# Tuning a minibinder against an Lrp/AsnC family regulator

The target is an Lrp/AsnC family transcriptional regulator from a Candidatus Jordarchaeia archaeon. Its site comprises a loop, T96 to Y98, flanking helical residues such as K95, E100 and F101, and a helical face bearing S128, E131, S132 and R135.

Target sequence: MANSLDDVDFKILDILVRDSRASFRQIALELGLGVTTVIRRVEAMEKRGVISGYSAKLNHEKLASEVGTSFFPICFFIRVRPGYEVKKVIEDISKTVYFEFICYMYHVAGDFEIAAMAKCLTRKGATSLIESISRIEGVERITPHAVLETYKEDLGPKPSIIKESLKCLGE

The binder has 71 residues and meets this site through helices 2 and 3.

Starting binder: GEEEIRRTSRELMEIARREARKAKDPEKRREIMKLAEELVEAVRREASLSPDVPKMAKALLRYRIGRILRR

Predicted structure:
């Protein structure tokens, strides 16, 4: 059961996170590796599910401006009534008309059960999203917070930082 | 209104039927029809919130069908 990634794997991942269009030859050149080695490692990480897909990075603000609009970001927190399943509430949220404007949604512990963020096209759209969720059976309260500024927005830390941090913690 | 909800519901089901014929996999066809039924129900619940709900529901349906067909 060989489940460990080594330093080379993390360096490959850093390049792919930076530029998903990087060719195997470009990766091999940057890291001083043979192309066959890069291919083998990338395919292994895909098979194991470490690489789940490839995508373009979008500047959503620029995209919106190109079509004459802007986003209205809103964070919100949902308290689920005792006796109701949080998973069922999440499923019902996924059936709302505005669901695709929700960017992330988490089941959390604490004073509420769901934490989410949406990027709506208008204030009215954001209000409609919040109101539609408030009508879902089991939703006790929903607390919206308009986002005033966005300073950082990443899904996770860079692969090399993870590796370097683990080395430090192992000291 | 009620007339708008009925019209939108018919349009959603029409879109789904037309698009489901493109799927070779019966599971995908069933998934498309279920999606349309769920959006009809969503329109009934949400149409009073905004006059844009019918247009948004149709756009959402087409987007999600596209993803199903590409799988």
């Amino acid at each position: 059961m060989a489940n460990s990634l080594d330093d080379v794997d993390f360096k490959i991942l850093d390049i792919l996170v930076r530029d998903s269009r990087a060719s195997f030859r470009q990766i091999a050149l940057e890291l001083g590796l043979g192309v066959t080695t890069v291919i083998r490692r990338v395919e292994a990480m895909e098979k194991r599910g470490v690489i789940s897909g490839y995508s373009a990075k979008l500047n959503h603000e620029k995209l919106a401006s190109e079509v004459g609009t802007s986003f209205f970001p809103i964070c919100f927190f949902i308290r689920v009534r005792p006796g109701y399943e949080v998973k069922k509430v999440i499923e019902d949220i996924s059936k709302t008309v505005y669901f695709e404007f929700i960017c992330y949604m988490y089941h959390v512990a604490g004073d509420f059960e769901i934490a989410a963020m949406a990027k709506c096209l208008t204030r009215k759209g954001a209000t409609s999203l919040i109101e539609s969720i408030s009508r879902i059976e089991g939703v006790e309260r929903i607390t919206p917070h308009a986002v005033l500024e966005t300073y950082k927005e990443d899904l996770g830390p860079k692969p090399s930082i993870i590796k370097e941090s683990l080395k430090c913690l192992g000291e | 209104g009620e007339e708008e909800i009925r019209r939108t519901s018919r349009e959603l089901m029409e879109i789904a039927r037309r698009e489901a014929r493109k799927a070779k996999d019966p599971e995908k066809r069933r998934e498309i029809m279920k999606l349309a039924e769920e959006l009809v129900e969503a329109v009934r619940r949400e149409a009073s919130l905004s006059p844009d709900v019918p247009k948004m529901a149709k756009a959402l349906l087409r987007y999600r069908i596209g993803r199903i067909l590409r799988r």

Every structure and effect on binding below is a computational judgement, not a measurement. Each candidate mutates the binder and is compared with the parent sequence, the best design so far. Residues numbered above 71 are always the target's.

## Candidate 1

Binder E38, in helix 2, grazes target K95. Is the E38->D variant predicted to bind more strongly?

Prediction: Yes, it appears to, and it becomes the parent sequence. D38 packs against K95, perhaps because the shorter acid sits more snugly beside the lysine. Other contacts shift too, with binder E46 gaining a hydrogen bond to S132.

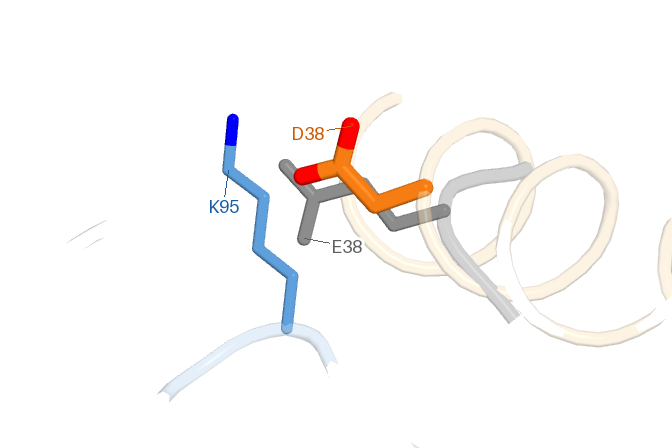
E38->D beside target K95, with the old side chain gray, the new one orange and target residues blue. These views use one predicted model apiece and draw its polar contacts as dashes; the description keeps to bonds found in a majority of the models.

## Candidate 2

Binder M56, in helix 3, lies against target V97 and Y98. Is binding preserved in the M56->L variant?

Prediction: Yes, essentially preserved, and the parent sequence stays. L56 touches Y98 and F101, so one hydrophobic arrangement seems to replace another of similar value.

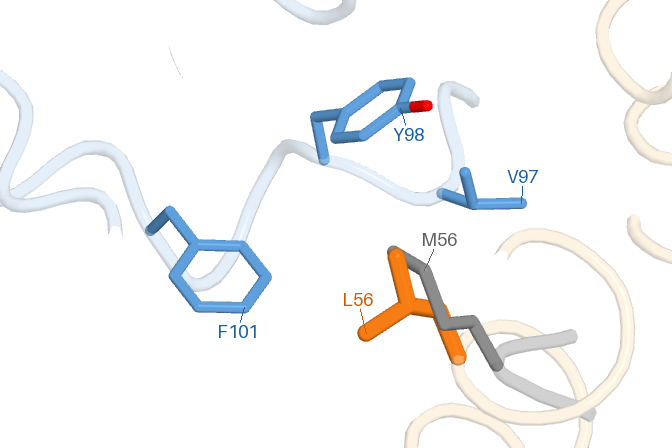
M56->L with target V97, Y98 and F101.

## Candidate 3

In helix 2, E37 has no stable partner, while E46 touches target T96 and Y98 and hydrogen-bonds to S132 and the V97 backbone. L60, in helix 3, rests on V97 and E100. Gain, loss or no change from E37->R + E46->D + L60->A?

Prediction: A large gain, and all three are carried forward. D46 keeps S132 and forms a salt bridge with R135, while R37 makes no steady contact. A60 withdraws from the target, possibly letting helix 3 settle closer: binder Y63 and R64 now pack on E100, and R64 bonds to the T96 backbone. No mutation can be credited alone.

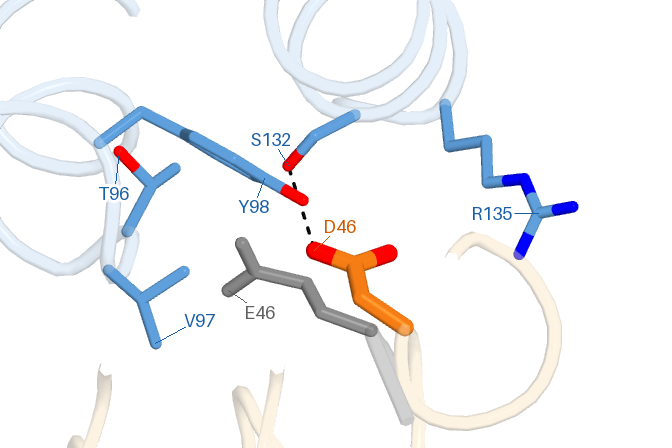
E46->D with target T96, V97, Y98, S132 and R135.

## Candidate 4

Consider D46->A + A57->P + R64->P. D46 holds target S132 and R135. In helix 3, A57 brushes V97, and R64 pairs with E100 and bonds to the S94 and T96 backbones. Does this raise, lower or preserve binding?

Prediction: It lowers it sharply, leaving no reliable docked structure. Polar anchors disappear from both helices, and the prolines probably disrupt helix 3.

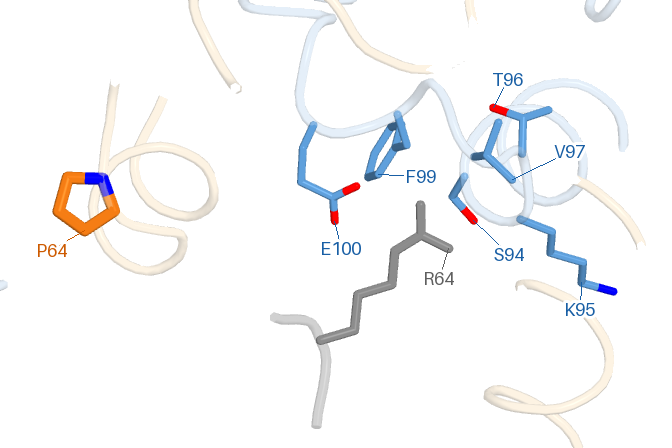
R64->P, overlaid on the parent's pose, with target S94 to V97, F99 and E100.

## Candidate 5

L49 packs against target E131, S132 and R135. V53 skims V97 and Y98, A60 skims V97 and E100, and R67 has no steady partner. Is L49->V + V53->A + A60->W + R67->M predicted to bind more strongly?

Prediction: No, it appears far weaker, and its placement is uncertain. Shrinking positions 49 and 53 may remove packing, while tryptophan may crowd position 60.

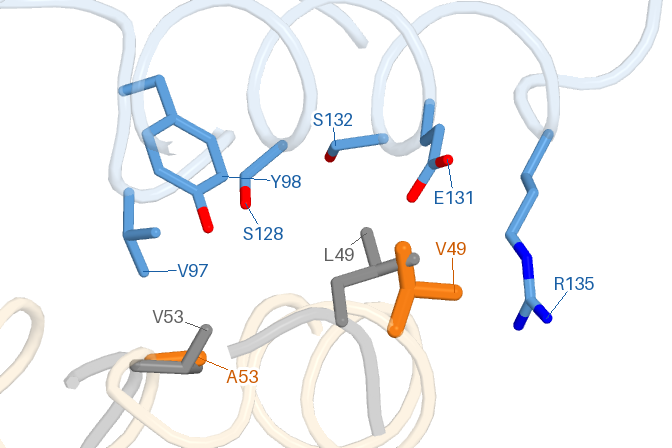
L49->V + V53->A with target V97, Y98, S128, E131, S132 and R135.

## Candidate 6

D38 touches target K95, R45 makes a backbone hydrogen bond with R135, and V53 lightly meets V97 and Y98. Is binding preserved with D38->M + R45->H + V53->Y?

Prediction: No, it is greatly reduced. M38 and H45 keep the old contacts, and Y53 packs on V97 and Y98. However, binder M56 loses V97 and R64 loses S94, suggesting that the bulky ring displaces helix 3.

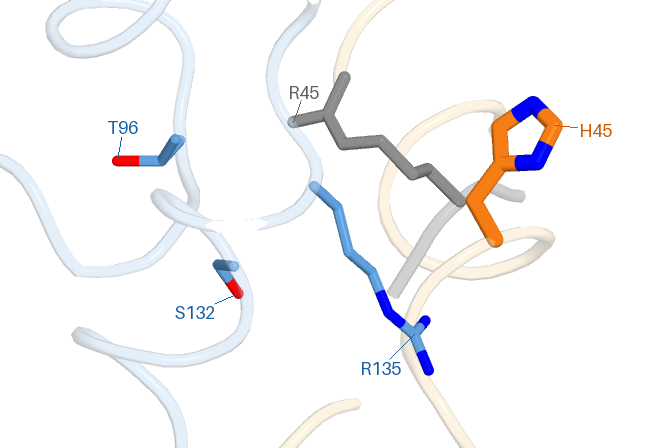
R45->H with target T96, S132 and R135.

## Candidate 7

S48, in helix 2, only grazes target R135, as A57 does V97. Gain, loss or no change from S48->D + A57->G?

Prediction: Gain, giving a new parent sequence. D48 joins D46 in a salt bridge with R135, while G57 remains marginal. Charge pairing is the likelier cause, though it is not isolated.

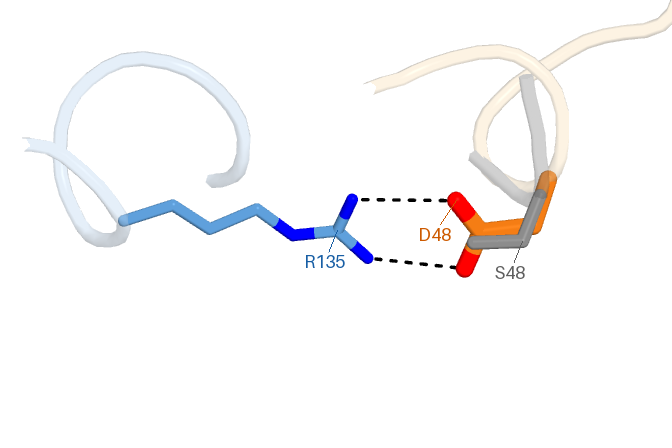
S48->D with target R135.

## Candidate 8

Consider D38->N + L39->A + V43->A + R64->M. D38 touches target K95, L39 and V43 lie at the edge of V97, and R64 grips E100 and the nearby backbone. Does this raise, lower or preserve binding?

Prediction: It lowers it greatly, with no dependable pose. Methionine cannot reproduce arginine's polar bonds, and the alanines may loosen the binder's own packing.

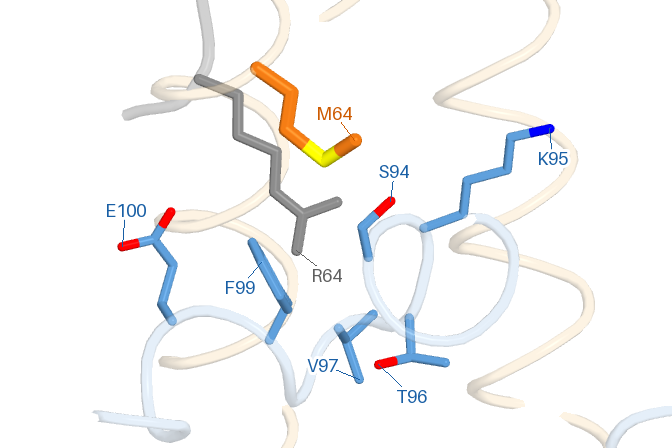
R64->M with target S94 to V97, F99 and E100.

## Candidate 9

R37 has no stable target contact, D46 bonds to target S132, and both D46 and D48 pair with R135. Is R37->E + D46->E + D48->G predicted to bind more strongly?

Prediction: No, it appears weaker. E46 reaches toward T96 and V97, while E37 and G48 make no steady contact. Losing the salt bridges to R135 plausibly explains the decline.

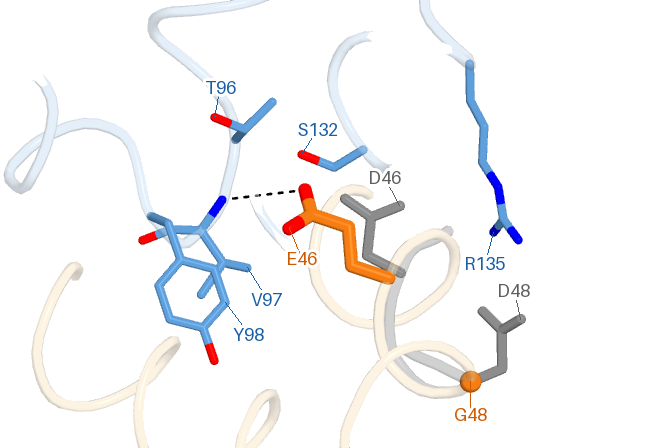
D46->E + D48->G with target T96, V97, Y98, S132 and R135.

## Candidate 10

V53, in helix 3, now rests on target V97. Is binding preserved with V53->W?

Prediction: No, it is greatly reduced. Despite its size, W53 only brushes V97 and Y98. As with tyrosine here, M56 loses V97 and R64 loses S94. This single mutation strengthens the inference that a large ring does not fit.

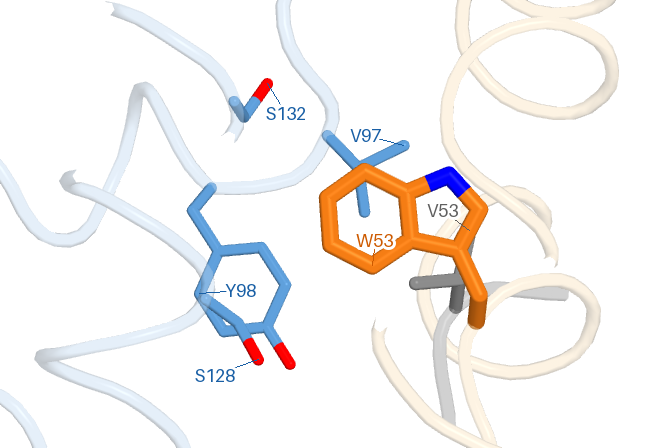
V53->W with target V97, Y98, S128 and S132.

## Candidate 11

D52, in helix 3, has no steady target partner. Gain, loss or no change from D52->E?

Prediction: No real change, so the parent sequence stays. The longer E52 hydrogen-bonds to target T122, and nearby packing shifts. A bond at the rim may gain little over bonding to water.

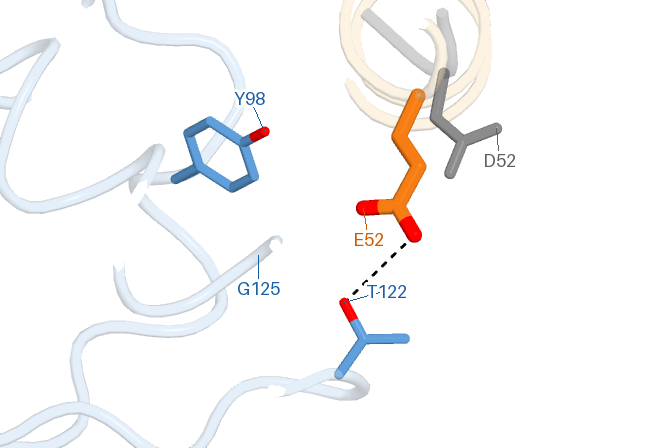
D52->E with target Y98, T122 and G125.

## Candidate 12

Consider D48->Q + R64->Q. D48 pairs with target R135, and R64 with E100 and the S94 and T96 backbones. Does this raise, lower or preserve binding?

Prediction: It lowers it sharply. Q48 hardly reaches R135, and Q64 only packs on E100. Binder R67 takes up a salt bridge with E100, but that apparently cannot replace the lost charge pairs and backbone bonds.

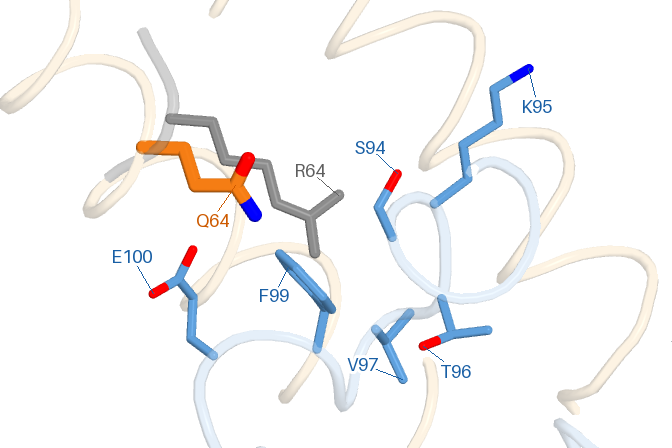
R64->Q with target S94 to V97, F99 and E100.

## Candidate 13

D38 touches target K95, and A42 skims K95 to V97. L49 packs on E131, S132 and R135 and makes a backbone hydrogen bond with S128. Is D38->N + A42->S + L49->T predicted to bind more strongly?

Prediction: No, it appears weaker. N38 still touches K95, S42 bonds to its backbone, and T49 bonds to K124 and S128. Yet T49 no longer covers S132 and R135, and that loss, or the missing charge at 38, may outweigh the new bonds.

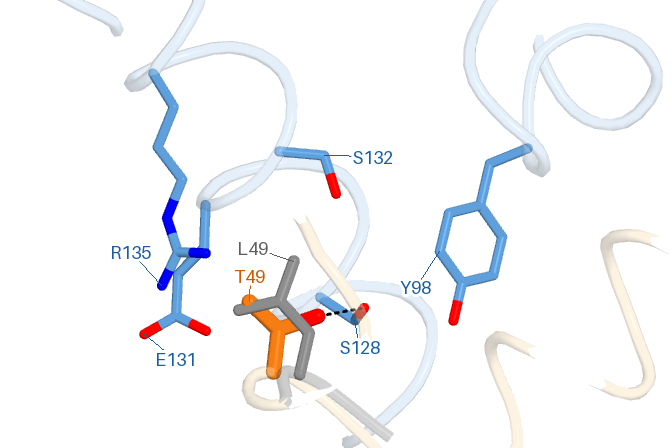
L49->T with target Y98, S128, E131, S132 and R135.

## Candidate 14

V43 grazes target V97, V53 packs on it, L49 lies along the R135 helix, and R64 holds E100 and the nearby backbone. Is binding preserved with V43->R + L49->K + V53->L + R64->N?

Prediction: No, it is greatly reduced, and no trustworthy pose emerges. The added positive charges may repel R135, and asparagine is probably too short to stand in for R64.

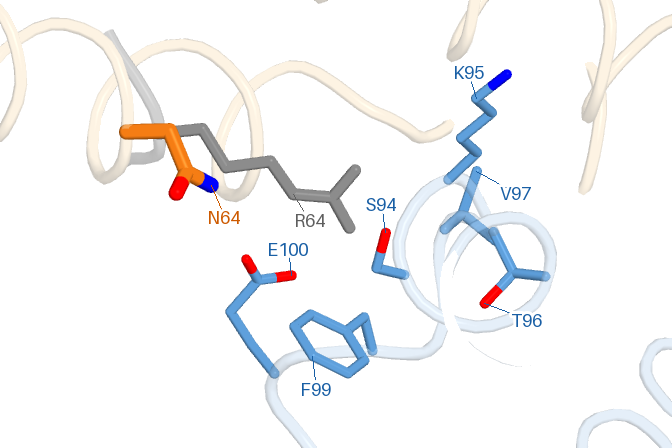
R64->N, overlaid on the parent's pose, with target S94 to V97, F99 and E100.

## Candidate 15

S9, L35 and K55, in helices 1, 2 and 3 respectively, lack steady target contacts. M56 covers target V97, Y98 and F101. Gain, loss or no change from S9->A + L35->S + K55->T + M56->L?

Prediction: Gain, and all four are kept. L56 retains the same partners, the other three stay off the interface, and binder A42 now packs on T96. The contacts do not clearly explain the gain, especially as M56->L alone was neutral earlier.

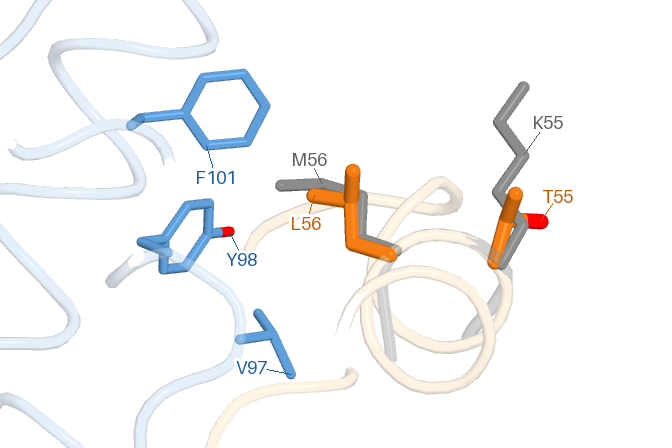
M56->L + K55->T with target V97, Y98 and F101.

## What the predictions favor

Candidate 15 is the best design, with a confidently modelled interface and far stronger predicted binding than the start.

Final binder: GEEEIRRTARELMEIARREARKAKDPEKRREIMKSARDLVEAVRRDADLSPDVPTLGKAALRYRIGRILRR

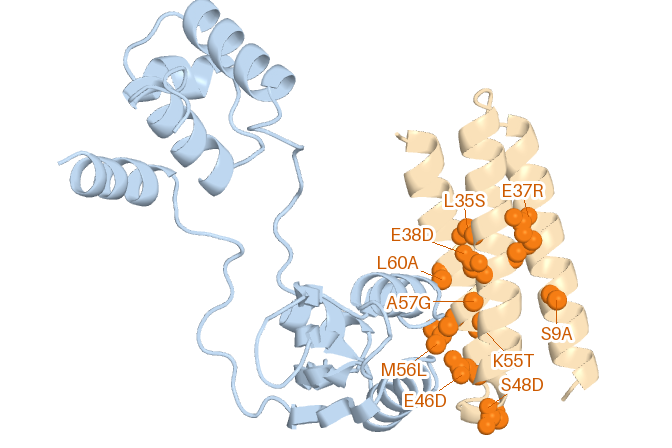
The final complex, with the target pale blue, the binder pale orange and side chains that differ from the start as orange spheres.

The predictions favor charged anchors on either side of a hydrophobic middle. Aspartates at binder positions 46 and 48 meet target R135, and another at 38 sits against K95. Binder R64 pairs with target E100 and the S94 and T96 backbones, with Y63 alongside. Every candidate replacing R64 fares far worse, though each also carries other mutations.

Between these anchors, the models favor leucine at 49 against the target helix, compact valine at 53 on V97, and leucine or methionine at 56 over V97, Y98 and F101. Small residues at 57 and 60 accompany gains.

The predictions argue against large rings at 53, prolines in helix 3, neutralizing the charged anchors, and trading the packing of L49 for extra hydrogen bonds.